The target is the bacterial transcription elongation factor GreA.

Target sequence: MGKFITEEGLKKIKDELENRKVTIRQSIANAIKEAKEQGDLSENAEYSEAKRQQAENEARIAELEFMLKESTVVKYDKTSGGVQMGSKVMVKFSAQGGSASGGDGSEMEFQIVGSNEANPSEMKISNESPMGKAFMGHAKGDKVEVDTPVGKMKYEILDVK

Starting binder sequence: MNEFDRLQRKIEMLLRLAKRIKNKEIREEITPGLQDLQVLLKLFRHRYNKNPGNRKNVKIVEDYLKKVDEILTEIEKEIRRIIKNQ

All structures and binding changes described here are computed predictions, not laboratory measurements.

## Step 1: K50L

K50L, in the binder's second helix, leaves predicted affinity about the same. The lysine rests against G105 in a target loop, and so does the leucine. Glycine offers only backbone to lean on, which either side chain seems able to use. The starting design remains the running best.

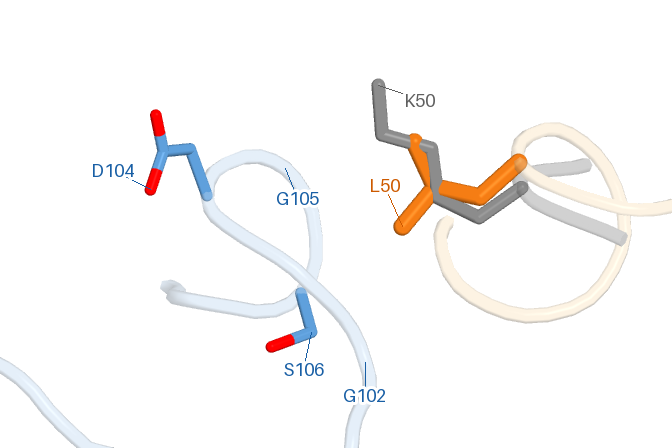
K50L near target D104, G105 and S106, with the old side chain in gray, the new one in orange and target residues in blue. The close-ups each come from a single predicted structure, whose polar contacts are dashed; a bond that most other predictions lack is treated as absent in the text.

## Step 2: H46V

H46V, one turn earlier in helix 2, is predicted to make little difference to binding and is not kept. Histidine hydrogen-bonds to the backbone of target G105 and lies against S106 and M108. The shorter valine loses that bond and only grazes S106 and M108, suggesting that these interactions contribute little.

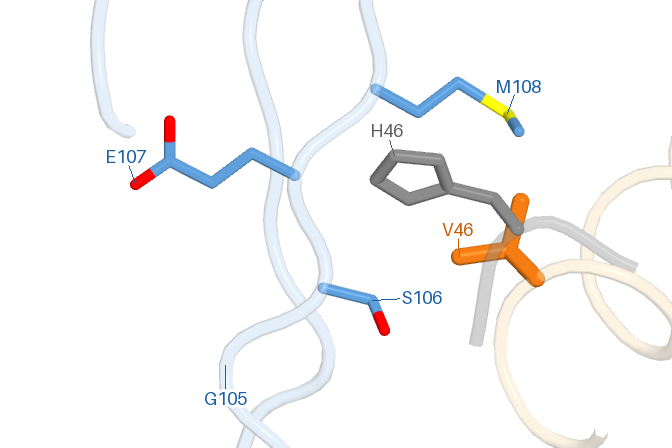
H46V beside target G105, S106, E107 and M108.

## Step 3: K24H

With K24H, early in helix 2, predicted affinity is essentially unchanged. Lysine only brushes target F66 and E70, and histidine makes no consistent contact, so there is apparently little to lose here. The binder keeps K24.

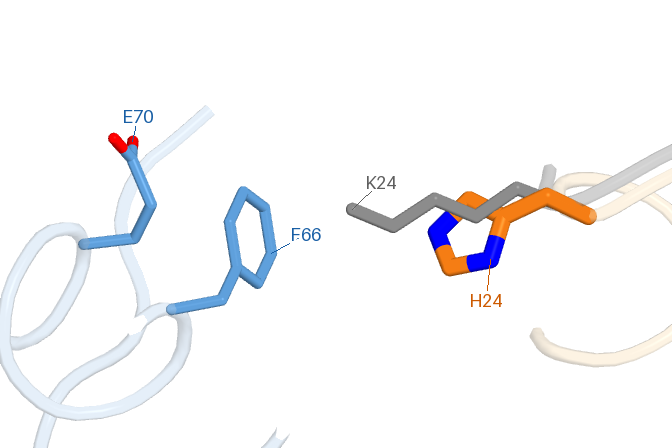
K24H with target F66 and E70.

## Step 4: L43M

L43M, in helix 2, is predicted to strengthen binding greatly. Leucine sits against target F93, M108 and Y155. Methionine keeps these partners and also reaches M123 and M131, although binder H46 loses its hydrogen bond to target G105.

Methionine is longer than leucine, unbranched and flexible, which probably lets it fit this hydrophobic patch more fully. The L43M variant becomes the running best.

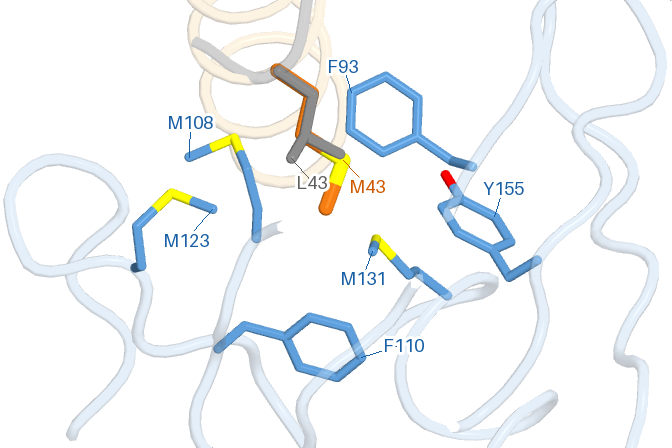
L43M among target F93, M108, F110, M123, M131 and Y155.

## Step 5: Q38F

Predicted affinity is higher with Q38F, also in helix 2. Both side chains contact target P120, but an aromatic face is generally a good partner for a proline ring and may suit it better than a polar amide. Binder K42 also gains a hydrogen bond to the backbone of target S121. The running best now carries Q38F/L43M.

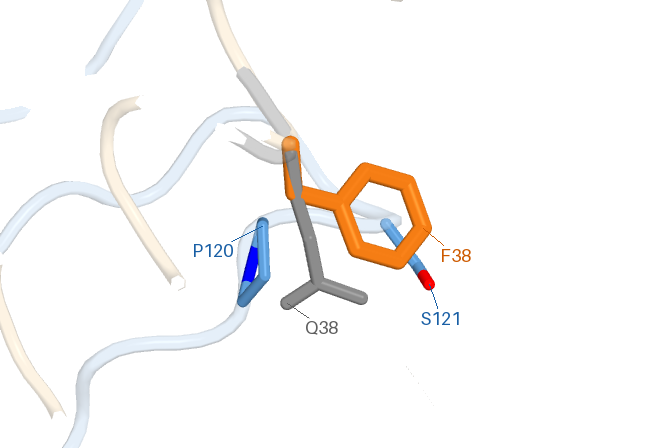
Q38F next to target P120 and S121.

## Step 6: Y64F

Y64F, in helix 3, has no appreciable effect on predicted binding. In the running best, tyrosine touches target A95 and V150 and hydrogen-bonds to the backbone of Q96. Phenylalanine, which lacks the hydroxyl, retains only V150, so the other interactions appear dispensable. Y64 stays.

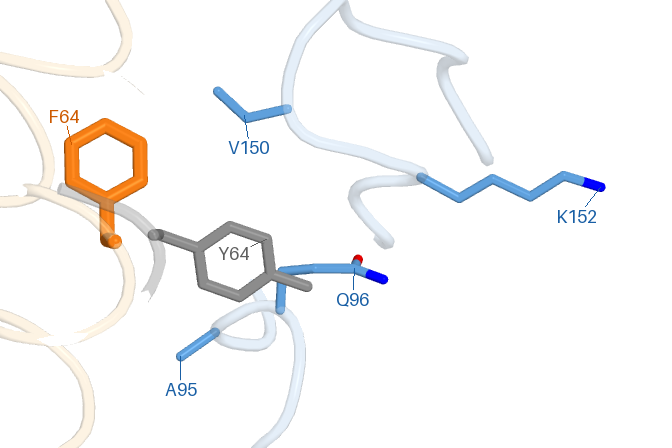
Y64F with target A95, Q96, V150 and K152.

## Step 7: I71L

I71L, further along helix 3, leaves predicted affinity roughly level and is set aside. Both isomers lie against target P149 and V150, so this loop seems indifferent to where the side chain branches. Binder H46 picks up a contact with target S106, without evident benefit.

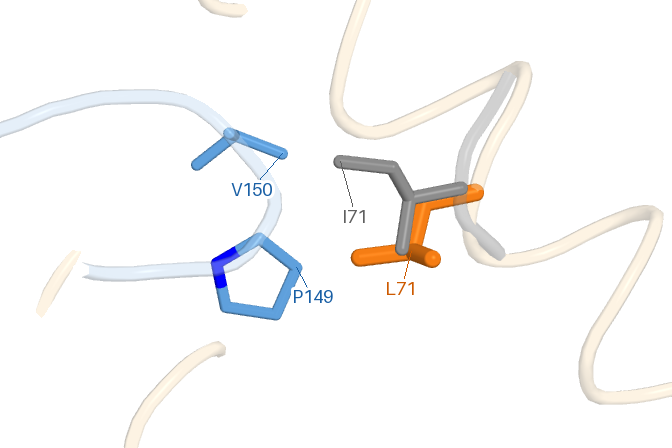
I71L beside target P149 and V150.

## Step 8: M43W

M43W, in helix 2, is predicted to weaken binding. Tryptophan keeps target F93, M108 and Y155, but trades methionine's contacts with F110, M123 and M131 for V91 and K92. Binder H46 also loses touch with target M108.

The rigid indole probably cannot follow the contours of the patch as methionine does: a larger hydrophobic group need not fit better. The running best retains M43.

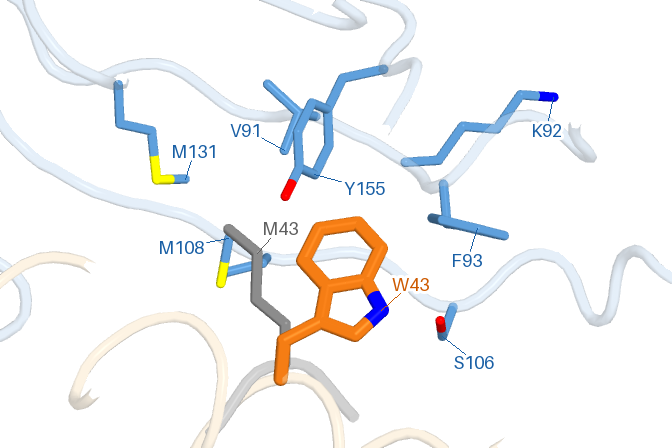
M43W among target V91, K92, F93, M108, M131 and Y155.

## Step 9: I60M

Predicted binding holds steady with I60M, in helix 3. Either residue only skims target A95. Elsewhere, binder R47 gains a hydrogen bond to the backbone of target F93, while binder V68 loses contact with target V150. These shifts may be minor or may cancel, and the change is dropped.

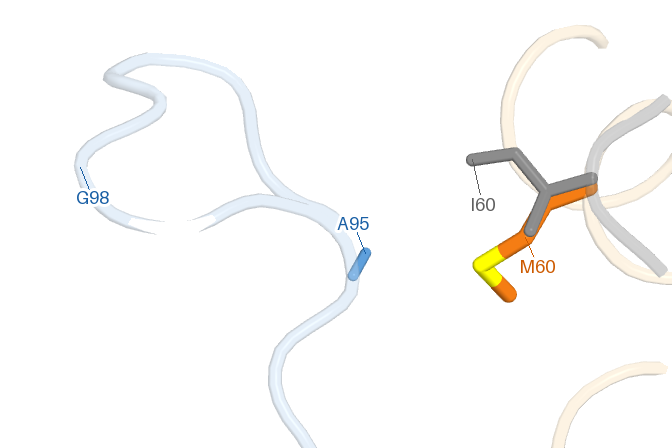
I60M near target A95 and G98.

## Step 10: F44P

With F44P, in helix 2, predicted affinity is far lower. Phenylalanine rests on target M153, whereas proline has no stable partner. Binder M43 loses target M123 and M131, and binder K42 loses its bond to target S121. New contacts, from binder L40 to target M131 and Y155 and from binder M43 to target S106, do not compensate.

Proline lacks the backbone NH needed for helical hydrogen bonding, so it likely distorts the main binding helix as well as removing an aromatic contact. F44 stays.

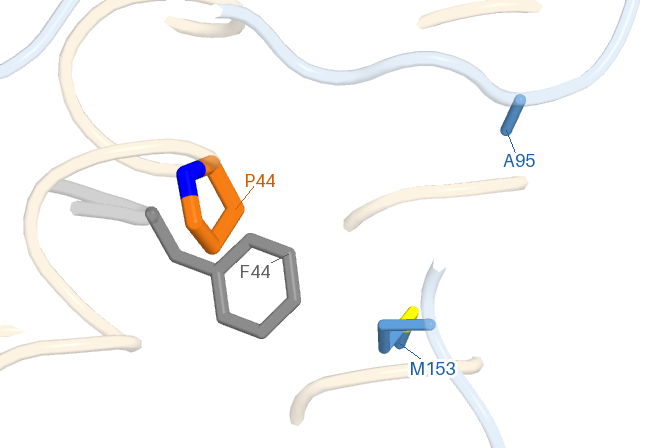
F44P with target A95 and M153.

## Step 11: I71A

I71A, in helix 3, is predicted to leave binding much as it was. Alanine hardly reaches target P149 and V150, where isoleucine makes direct contact. Trimming the side chain at no clear cost suggests that this contact supplies little. The running best is unchanged.

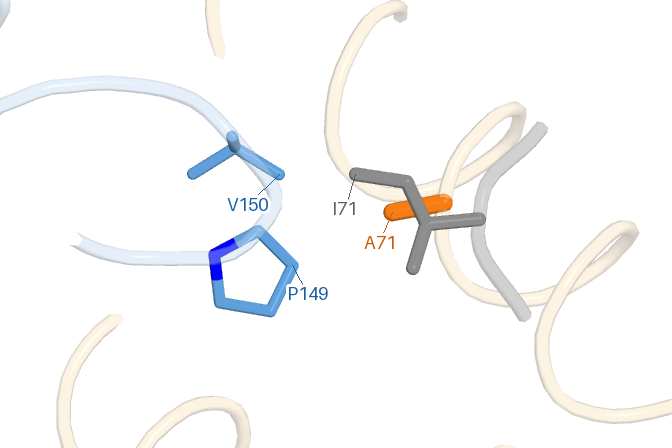
I71A opposite target P149 and V150.

## Step 12: K50L

K50L, now made on the Q38F/L43M background, again gives about the same predicted affinity. This time leucine touches target S106 instead of lysine's partner, G105. The positive charge at this end of helix 2 seems unimportant in both backgrounds, and the change is not carried forward.

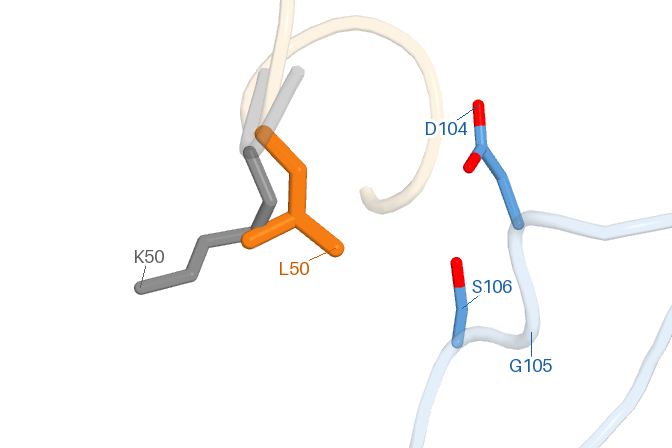
K50L alongside target D104, G105 and S106.

## Step 13: I71F

I71F, in helix 3, is about neutral for predicted binding and is not adopted. The ring keeps target P149 but gives up V150. Binder F44 gains target A95, while binder V39 and M43 both lose target M131, and M43 also loses target M123. The contacts do not explain why these losses cost so little, which cautions against crediting methionine's advantage at position 43 to those partners alone.

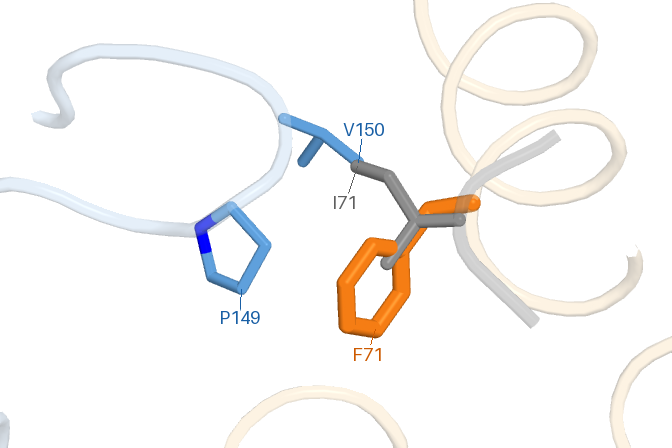
I71F near target P149 and V150.

## Step 14: D36V

D36V, in helix 2, is predicted to weaken binding. Aspartate hydrogen-bonds to target S129 and the backbone of M131, and also rests against M131. Valine preserves only the nonpolar contact, and binder M43 loses target F93.

A carboxylate can accept hydrogen bonds from a serine hydroxyl and a backbone NH, whereas valine probably leaves such groups unsatisfied. The binder keeps D36.

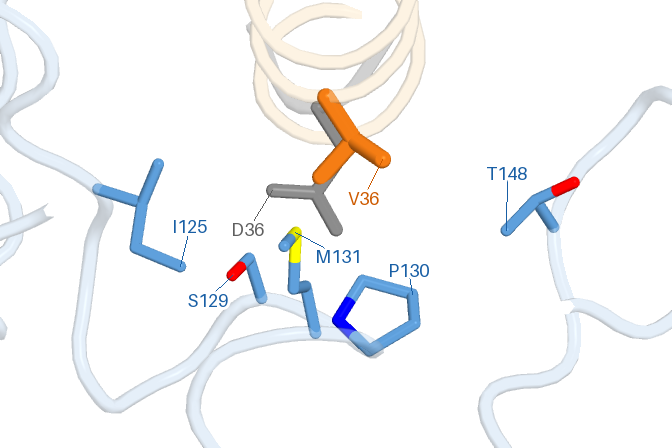
D36V among target I125, S129, P130, M131 and T148.

## Step 15: K42M

Predicted affinity shows no clear shift with K42M, in helix 2. Lysine hydrogen-bonds to the backbone of target S121 and lies along M123. Methionine touches both without the bond, so nonpolar contact may be an adequate substitute. K42 remains.

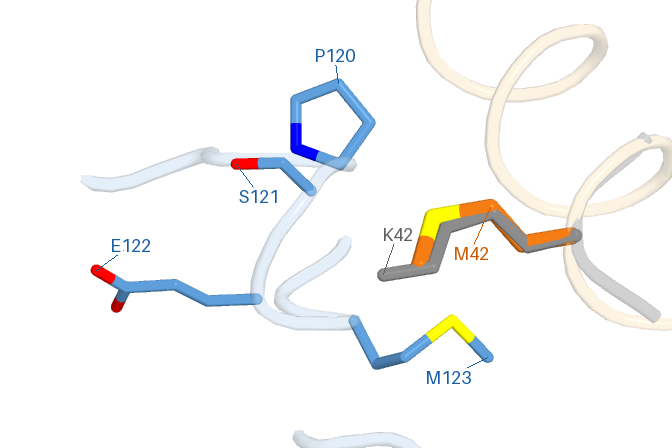
K42M beside target P120, S121, E122 and M123.

## Step 16: K42L

K42L, at the same position, is predicted to bind about as well as the running best and is not kept. Leucine also gives up the hydrogen bond while contacting target S121 and M123. That bond therefore seems unlikely to be the main source of the predicted gain from Q38F.

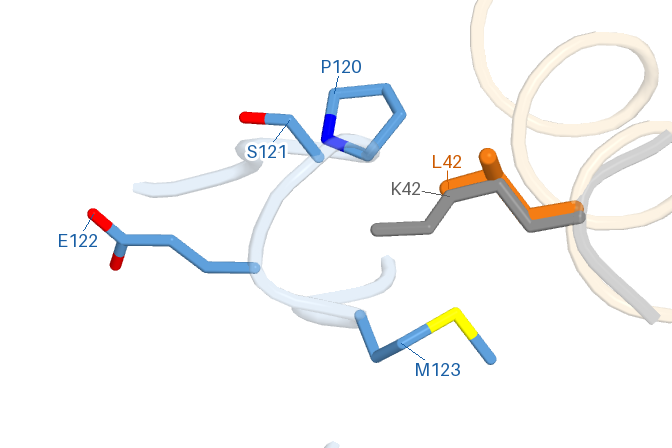
K42L with target P120, S121, E122 and M123.

## Step 17: P32F

P32F, in helix 2, is predicted to strengthen binding. Proline touches only target S129, while phenylalanine spreads across S115, S126, E128 and S129. The gain comes even though binder E28 now lies near the like-charged target E128, binder M43 loses target M131, and binder H46 loses a hydrogen bond to the backbone of target E107.

The ring's broader coverage probably helps, and removing a proline may also steady the helix; this step cannot separate the two. P32F joins the running best.

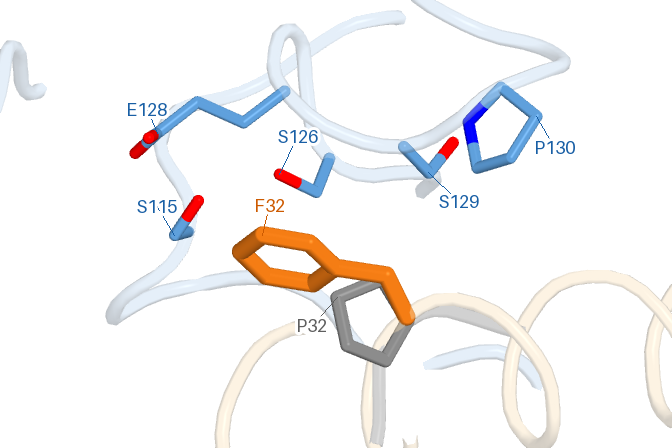
P32F among target S115, S126, E128, S129 and P130.

## Step 18: E28I

Predicted affinity is lower with E28I, one turn earlier in helix 2. Glutamate forms a salt bridge with target K3, while isoleucine makes no lasting contact. Losing that charge pair appears to outweigh both the relief from repulsion by target E128 and the contacts gained by binder M43 with target M131 and binder R47 with target F93. E28 stays.

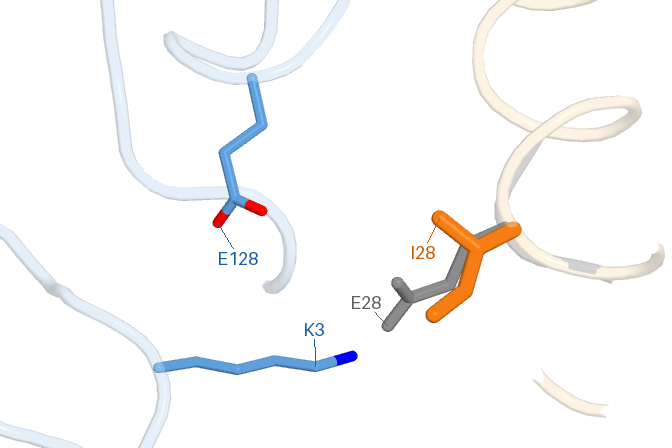
E28I with target K3 and E128.

## The final design

The best design overall carries P32F/Q38F/L43M. Its predicted affinity is far higher than that of the starting binder, and its interface is modelled with confidence.

Final binder sequence: MNEFDRLQRKIEMLLRLAKRIKNKEIREEITFGLQDLFVLLKMFRHRYNKNPGNRKNVKIVEDYLKKVDEILTEIEKEIRRIIKNQ

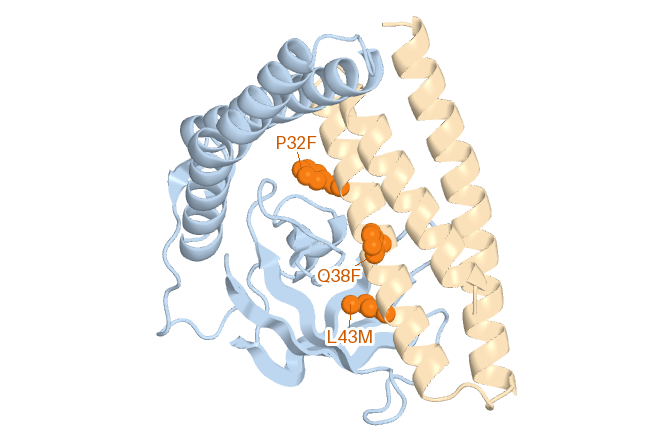
The final complex, with GreA in pale blue, the binder in pale orange and the side chains that differ from the start as orange spheres.

## What GreA wants from a binder

The predictions favor an interface carried by binder helix 2. At position 43, flexible methionine suits the target's hydrophobic patch around F93, M108 and Y155 better than leucine or tryptophan. Phenylalanine is favored at 38, against target P120, and at 32, over the surface around target S126 and S129. Acidic side chains are worth preserving at 36, for hydrogen bonds to target S129 and the M131 backbone, and at 28, for the salt bridge to target K3. Binder V39 and L40 add nonpolar contacts, though their importance is untested.

The predictions argue against proline in place of binder F44, a bulky tryptophan at 43, and branched hydrophobic replacements for D36 or E28. Binder positions 24, 42, 46, 50, 60, 64 and 71 tolerate the changes tried, with no clear gain or loss in predicted affinity.